A phenylalanine on a helix of the target, a cyanobacterial protein annotated as biotin carboxylase, offers a binder an aromatic surface, with a loop leucine and a strand arginine nearby. The binder is a nanobody, numbered sequentially along its chain. Every structure and every judgment of binding here comes from computation rather than experiment.

Target sequence: MNFRAFYGVVMTVAIAIATWFWMPPAWAMTQITLSDLSYKDCPAEFSEGLVTSDGSGNPANCFIITGTAKNPTNKMVYDADVYGRIYDANDNNVLPNRTRVGKIDEVPPGESNFEVRISVPVNNPLPLSLKQFKASGFASAVRIEHF

Starting nanobody: QVQLQESGGGLVMTGGSLRLSCAVSGRTAGIDDIAWFRQAPGKEREFVSGMRWFTGRTYSADSVKDRFTISRDKTKNTVYLQMNSLKPEDTAVYYCAATTDDPSRFPRSESDYNYWGQGTQVTVSS

Predicted starting complex, target first:
Amino acid sequence: MNFRAFYGVVMTVAIAIATWFWMPPAWAMTQITLSDLSYKDCPAEFSEGLVTSDGSGNPANCFIITGTAKNPTNKMVYDADVYGRIYDANDNNVLPNRTRVGKIDEVPPGESNFEVRISVPVNNPLPLSLKQFKASGFASAVRIEHF
Amino acid sequence: QVQLQESGGGLVMTGGSLRLSCAVSGRTAGIDDIAWFRQAPGKEREFVSGMRWFTGRTYSADSVKDRFTISRDKTKNTVYLQMNSLKPEDTAVYYCAATTDDPSRFPRSESDYNYWGQGTQVTVSS
């Protein structure tokens, strides 16, 4: 029986446990699955006078992307970043220089409905195609709102 | 493109309450976040409380979270800061600010905001 090997394993496990207790609470990035995607017009208050945010000042249409978000954890996820690709009727990408679409304020554990507002230049013809949507955020208090 | 005008500042005694108003006008459809900041003499401007324009979700600095509440009247395009249990250290010029640039998940830095009001003085006396 090799006591040195056993003692080495016990010490390694003890060190791993001790380092785990010395670590500050870590906030891990959580992946959120998005499904059942659709979109609808925004209320007038978010549509009237809307222009693109790219500095061009061109007129834009406001849409709300809707769907189902699945948070696999037992913790609230705050400020989830939404990524995806959006194509117009001519298969042009309406966000050609980025994949970040917007954010979801809160994603509770399990399944929930989500809404994300987007601005689409008026010269991108409808209908839109929504592809490869996903989200991610922290399931922790790192960016939690205080109330 | 966005205009902000604060009002409701003044002199109040310690433990008192005050309600600040921010009238929001111009191209309001594109606002992402709106917030209150404050600047005491000789200090940097600091975040107080903010709101997501689309969802109405609110967030506040730890130092004021139990005493200050941000709210909005959608019918008047007016944002409020209700300040309760005021302390002398709350004495500052209070600013309303807005951003249209979707710059961060929690836009708490003054550099996140590209539209500013002129400010309103709040003085808390003992």
């Amino acid at each position: 029986m090799n006591f040195r090997a056993f003692y080495g394993v016990v010490m390694t496990v003890a060190i791993a446990i001790a380092t785990w207790f010395w670590m500050p609470p870590a906030w891990a990035m959580t992946q959120i699955t998005l499904s059942d995607l659709s979109y609808k017009d925004c209320p007038a208050e978010f549509s009237e006078g809307l222009v693109t945010s790219d500095g061009s000042g061109n007129p834009a249409n406001c849409f709300i992307i809707t769907g189902t978000a699945k948070n696999p954890t037992n913790k609230m996820v705050y400020d989830a970043d939404v990524y995806g690709r959006i194509y117009d009727a001519n298969d042009n990408n309406v966000l050609p220089n980025r994949t970040r679409v917007g954010k979801i304020d809160e994603v509770p554990p399990g399944e929930s409905n989500f809404e994300v507002r987007i601005s689409v230049p008026v010269n991108n013809p409808l209908p839109l195609s929504l592809k490869q949507f996903k989200a991610s955020g922290f399931a922790s208090a790192v960016r939690i709102e205080h109330f | 493109q966005v205009q902000l005008q604060e009002s409701g500042g003044g002199l109040v005694m310690t433990g008192g309450s005050l309600r600040l108003s921010c009238a929001v006008s111009g191209r309001t459809a594109g606002i992402d976040d709106i917030a209150w900041f404050r600047q005491a003499p000789g200090k940097e401007r600091e975040f107080v409380s903010g709101m997501r324009w689309f969802t109405g979700r609110t967030y506040s600095a730890d130092s004021v979270k139990d005493r200050f509440t941000i709210s909005r009247d959608k019918t008047k395009n007016t944002v409020y800061l209700q300040m309760n249990s005021l302390k002398p250290e709350d004495t500052a010029v209070y600013y309303c600010a807005a951003t249209t640039d979707d710059p961060s998940r929690f836009p708490r830095s003054e550099s996140d905001y590209n539209y500013w009001g002129q400010g309103t003085q709040v003085t808390v006396s003992s």

In the starting model, the binder's CDR1 lies against target Phe46, Leu50 and Val51, while Phe54 of CDR2 rests on target Phe46, Ile64 and Arg117. Other CDR2 and CDR3 residues meet a charged patch that includes target Asp79, Arg100, Lys103 and Asp105. This design is the current lead, and each replacement is made in the binder.

## Design 1: T58W

T58W, in CDR2, is predicted to be neutral. Threonine only grazes target Glu145, and tryptophan likewise just brushes target His146 and Phe147. Binder Asp102 gains a backbone hydrogen bond to target Arg100, but the large ring finds little to cover. The lead stays unchanged.

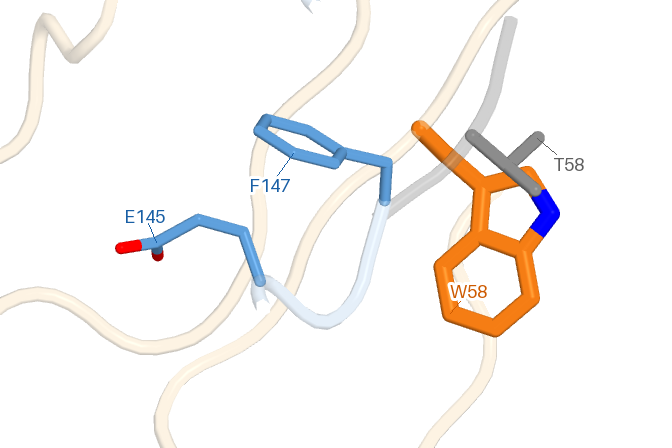
T58W near target Glu145 and Phe147, with the old side chain gray, the new one orange and target residues blue. Throughout, dashed lines are the polar contacts of just the one model drawn; the description keeps to bonds found in a majority of the models.

## Design 2: R57P/Y59A

With R57P/Y59A in CDR2, the modelled interface deteriorates sharply. Arg57 lies against target Tyr78, Asp105 and Phe147 in the lead, and Tyr59 lightly touches target Glu145. The variant has no reliable docking arrangement. Lost side-chain surface or proline's backbone constraint could be responsible, but the replacements cannot be separated.

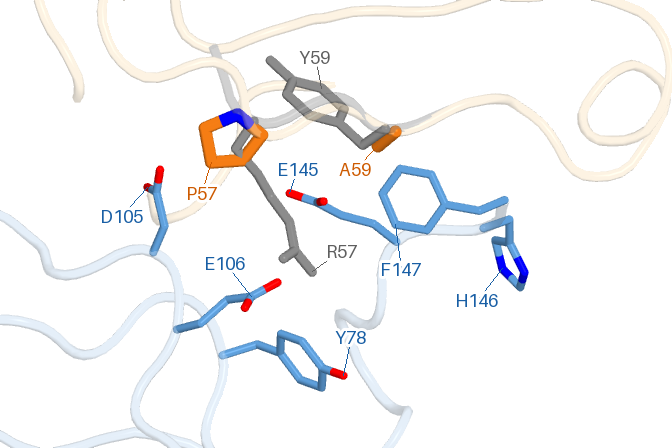
R57P/Y59A laid onto the earlier pose, near target Tyr78, Asp105, Glu145 and Phe147.

## Design 3: A29P/G30F

A29P/G30F, in CDR1, is predicted to be beneficial. Ala29 contacts target Phe46 and Leu50 and hydrogen-bonds through its backbone to target Arg117, whereas Gly30 hardly reaches the surface. In the variant the pose shifts: Pro29 sits against target Val51, Thr52 and Ser53, and Phe30 covers target Phe46, Leu50 and Arg117.

Binder Thr28 gains backbone hydrogen bonds with target Gly49 and Val51, although binder Asp32 loses its salt bridge to target Arg117. Proline may steady the loop while the ring buries nonpolar surface, but this comparison credits only the pair. It becomes the current lead.

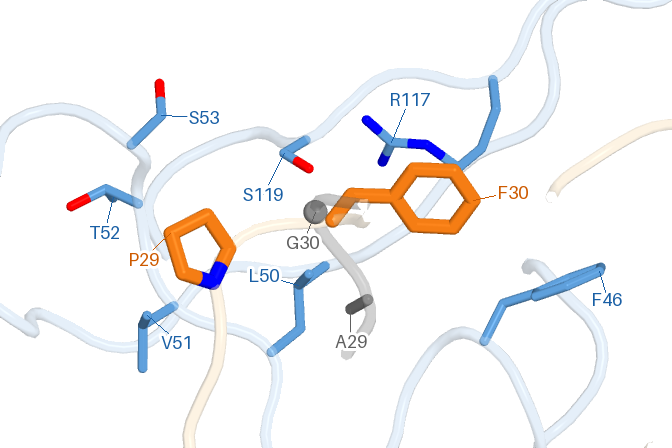
A29P/G30F with the old binder laid onto the new pose, showing target Phe46, Leu50, Val51 and Arg117.

## Design 4: F30H

The modelled interface deteriorates with F30H in CDR1. Histidine keeps the contact with target Arg117 but loses those with target Phe46 and Leu50, and binder Pro29 leaves target Thr52. A smaller, more polar ring seems less suited to this hydrophobic surface. Phe30 stays.

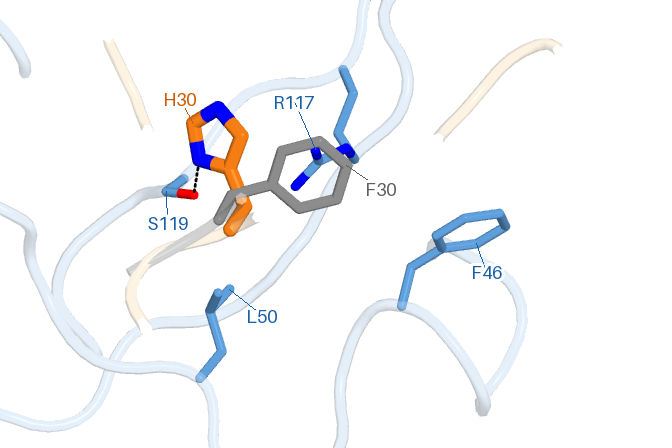
F30H beside target Phe46, Leu50 and Arg117.

## Design 5: R27L/F30T

R27L/F30T, both in CDR1, is predicted to be strongly deleterious. Arg27 rests on target Val51, while Leu27 makes no lasting contact. Thr30 retains only target Leu50 among phenylalanine's partners, and binder Thr28 loses its backbone bonds to the target. The loop appears to loosen, and either replacement could contribute.

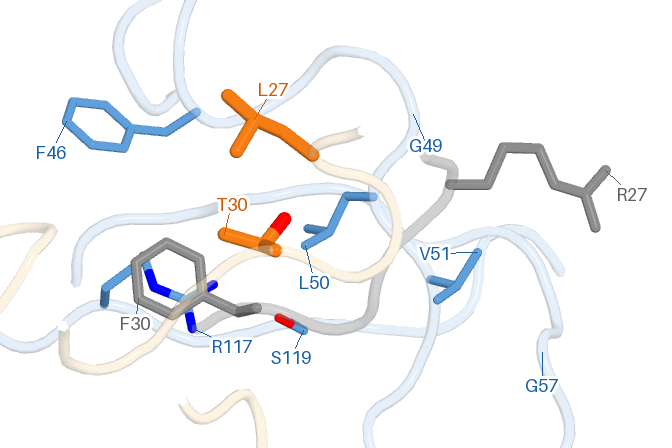
R27L/F30T near target Phe46, Gly49, Leu50, Val51 and Arg117.

## Design 6: F106Y

F106Y in CDR3 leaves the modelled interface essentially unchanged. Phenylalanine lies against target His146, and tyrosine lies against target Glu145. This position appears to tolerate an added hydroxyl without profiting from it, and the lead keeps Phe106.

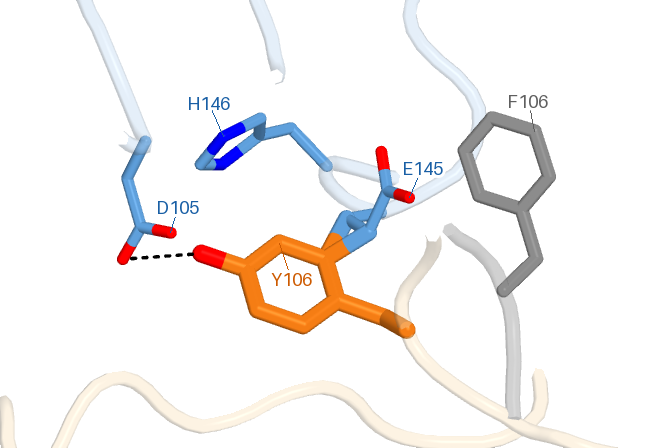
F106Y with the old binder laid onto the new pose, near target Asp105, Glu145 and His146.

## Design 7: F30I/F106L

Combining F30I in CDR1 with F106L in CDR3 is predicted to be deleterious. Ile30 keeps target Leu50 and Arg117 and reaches target Cys62, but misses target Phe46. Leu106 gives up target His146 and only skims target Asp79, Lys103 and Glu145. Both positions lose an aromatic face, so the cost cannot be assigned to either alone.

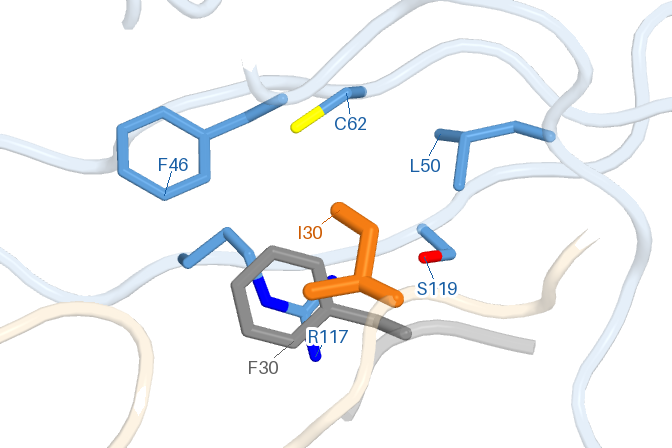
F30I beside target Phe46, Leu50, Cys62 and Arg117.

## Design 8: F30E

Under F30E in CDR1, the modelled interface deteriorates severely. No dependable pose remains to compare with phenylalanine's fit against target Phe46, Leu50 and Arg117. Glutamate could in principle pair with the arginine, but placing a charge against the hydrophobic neighbours probably costs more.

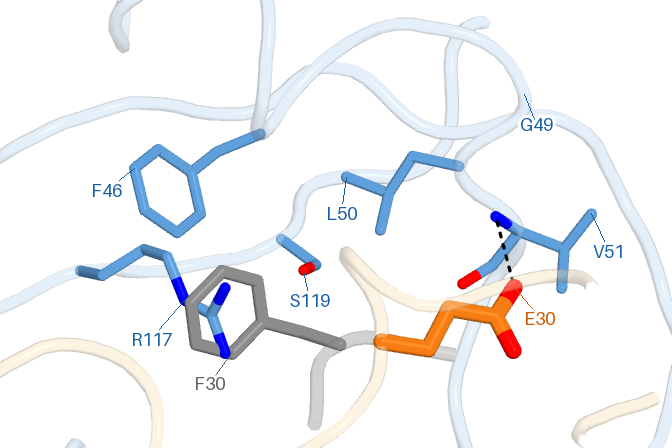
F30E with target Phe46, Leu50, Val51 and Arg117.

## Design 9: F30L

F30L in CDR1 is predicted to be highly deleterious. Leucine retains target Leu50 and Arg117 and adds target Ile118 and Ser119, but loses target Phe46. Binder Phe54 also loses contact with target Glu115. Hydrophobicity alone thus seems insufficient; the reach and flat shape of phenylalanine probably matter.

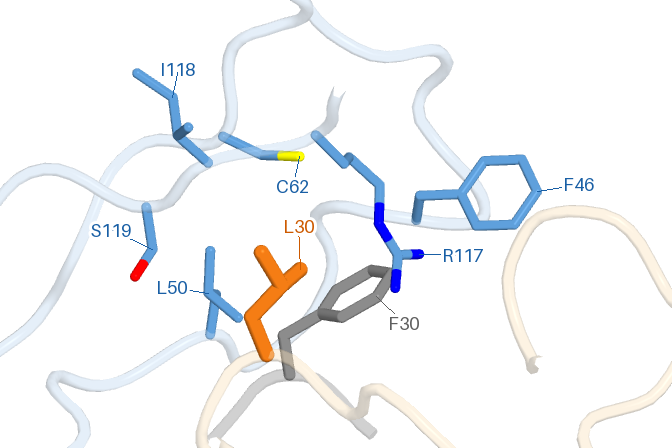
F30L among target Phe46, Leu50, Arg117, Ile118 and Ser119.

## Design 10: T55L

When T55L is made in CDR2, the modelled interface deteriorates. Threonine both touches target Asp105 and hydrogen-bonds to it. Leucine preserves the touch but has no hydroxyl, which probably leaves the carboxylate less well satisfied. Thr55 stays.

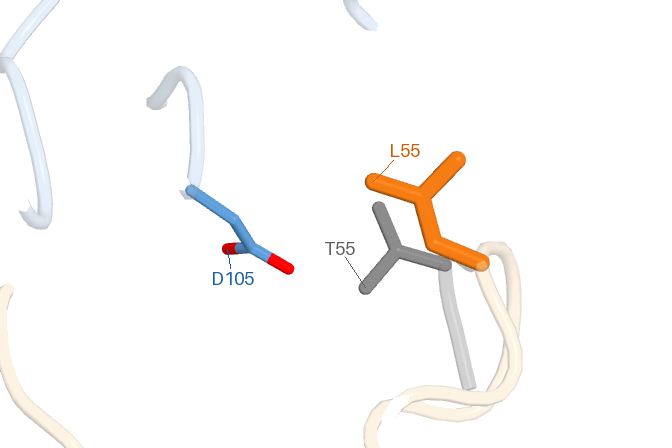
T55L next to target Asp105.

## Design 11: R108I

With R108I in CDR3, the modelled interface improves. Arginine scarcely meets target His146, whereas isoleucine settles against the target's terminal Phe147. A compact hydrocarbon side chain plausibly suits that ring better than a long, charged one.

Binder Arg57 also gains a salt bridge to target Glu145, and binder Asp102 exchanges one with target Arg98 for one with target Lys103. Binder Arg52 comes near the like charge of target Arg143. The current lead now carries A29P/G30F/R108I.

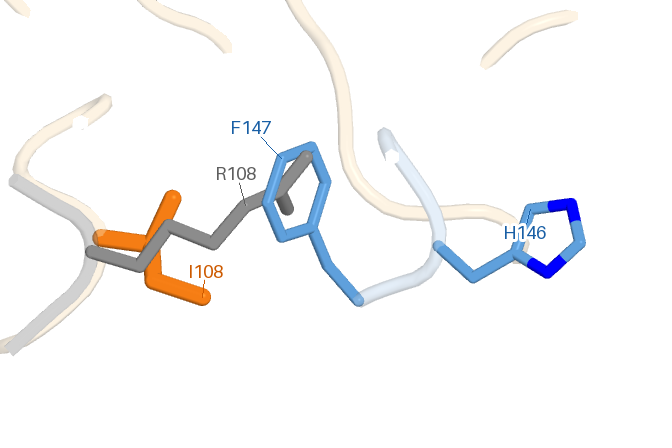
R108I beside target His146 and Phe147.

## Design 12: F30M/R52E

F30M/R52E, spanning CDR1 and CDR2, is predicted to be severely deleterious. The variant yields no trustworthy pose. Methionine removes the ring that covers target Phe46, Leu50 and Arg117. Glutamate replaces an arginine that forms salt bridges with target Asp79 and Asp105, though it also sits near target Lys103 and Arg143. Repulsion from the aspartates is plausible, but neither replacement is isolated.

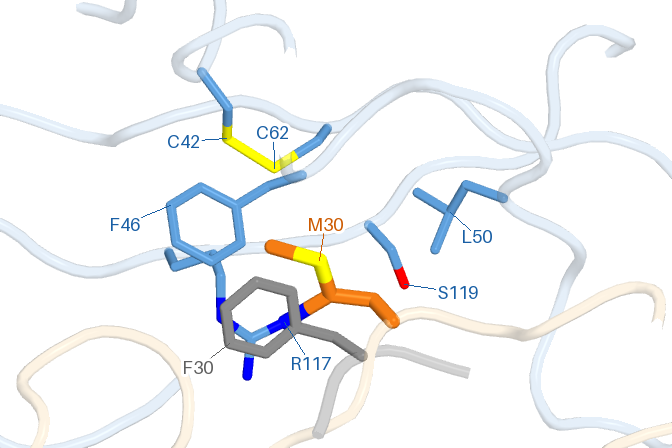
F30M with target Phe46, Leu50, Cys62 and Arg117.

## Design 13: F54V

The modelled interface deteriorates greatly with F54V in CDR2. Phenylalanine spans target Phe46, Ile64, Glu115, Val116 and Arg117; valine reaches only Phe46. It is probably too short to bridge helix and strands, and a new salt bridge from binder Asp101 to target Arg117 does not compensate.

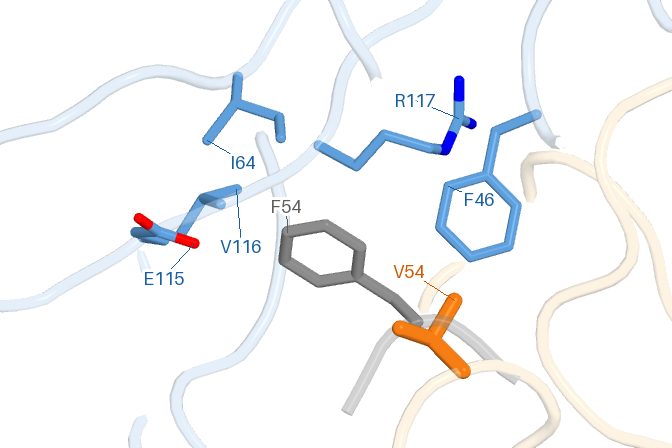
F54V against target Phe46, Ile64, Glu115, Val116 and Arg117.

## Design 14: F30L

F30L in CDR1, now on the lead containing Ile108, is predicted to be strongly deleterious. Leucine again contacts target Leu50, Arg117, Ile118 and Ser119 while missing target Phe46. Binder Ile31 gains a backbone hydrogen bond to target Arg117, but this apparently cannot make up for the ring.

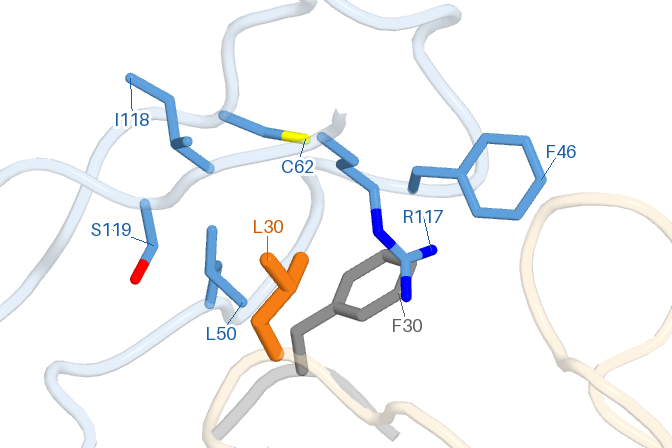
F30L near target Phe46, Leu50, Arg117, Ile118 and Ser119.

## Design 15: P103N

P103N in CDR3 is predicted to be beneficial. Proline's backbone hydrogen-bonds to target Lys103, whereas asparagine only brushes target Arg100 and Lys103, so local contacts do not explain the gain.

Elsewhere, binder Asp32 gains a salt bridge to target Lys103, and binder Ser104 meets target Asp79. Binder Arg52 loses its salt bridge to that aspartate but also escapes target Arg143. Removing proline may let the loop settle differently. This becomes the current lead.

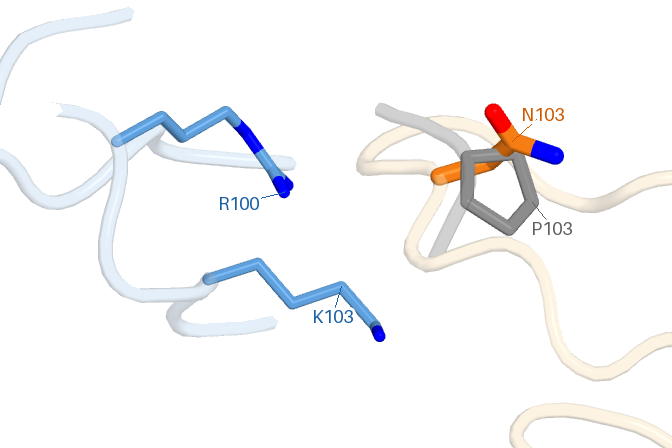
P103N near target Arg100 and Lys103.

## Design 16: F30H

With F30H in CDR1 of this lead, the modelled interface deteriorates sharply. Histidine touches and hydrogen-bonds to target Arg117, yet loses phenylalanine's contacts with target Phe46 and Leu50. Binder Lys74 also loses its salt bridge to target Glu45. The new polar bond seems a poor exchange for hydrophobic coverage, and Phe30 stays.

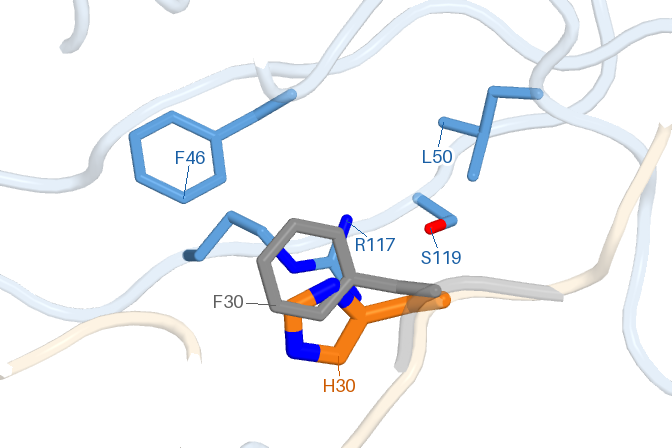
F30H alongside target Phe46, Leu50 and Arg117.

## The resulting nanobody

The best design overall is Design 15, carrying A29P/G30F/P103N/R108I. Its interface is confidently modelled and predicted to be far better than the starting one.

Final sequence: QVQLQESGGGLVMTGGSLRLSCAVSGRTPFIDDIAWFRQAPGKEREFVSGMRWFTGRTYSADSVKDRFTISRDKTKNTVYLQMNSLKPEDTAVYYCAATTDDNSRFPISESDYNYWGQGTQVTVSS

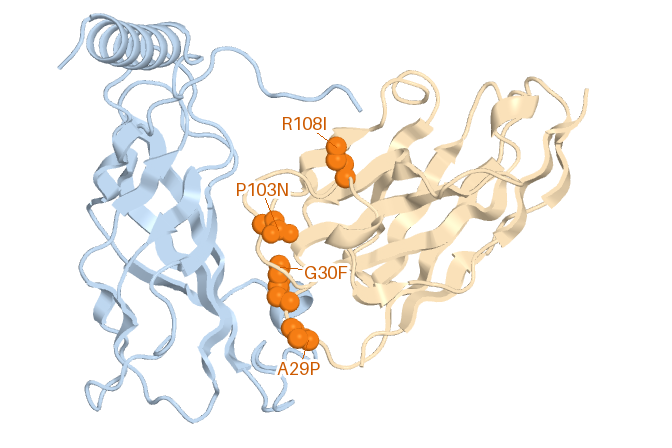
The final complex, with the target pale blue, the binder pale orange and side chains that differ from the start as orange spheres.

## What this target wants

The predictions favor phenylalanine at binder positions 30 and 54, both against target Phe46 and Arg117, with Phe30 also covering target Leu50 and Phe54 covering target Ile64. Binder Pro29, introduced together with Phe30, fits along target Val51 to Ser53. Isoleucine at binder position 108 suits target Phe147.

At the charged patch, the models favor a hydroxyl at binder position 55 for target Asp105, and asparagine over proline at 103. They retain binder Arg52 and Arg57 opposite target carboxylates, and binder Asp32 and Asp102 opposite target Lys103, though none of these is tested alone. Binder position 58 tolerates tryptophan and 106 tolerates tyrosine, without predicted gain.

The predictions argue against histidine, leucine or glutamate at binder position 30, a short side chain at 54, and a purely nonpolar one at 55. Above all, they favor keeping target Phe46 covered by aromatic rings.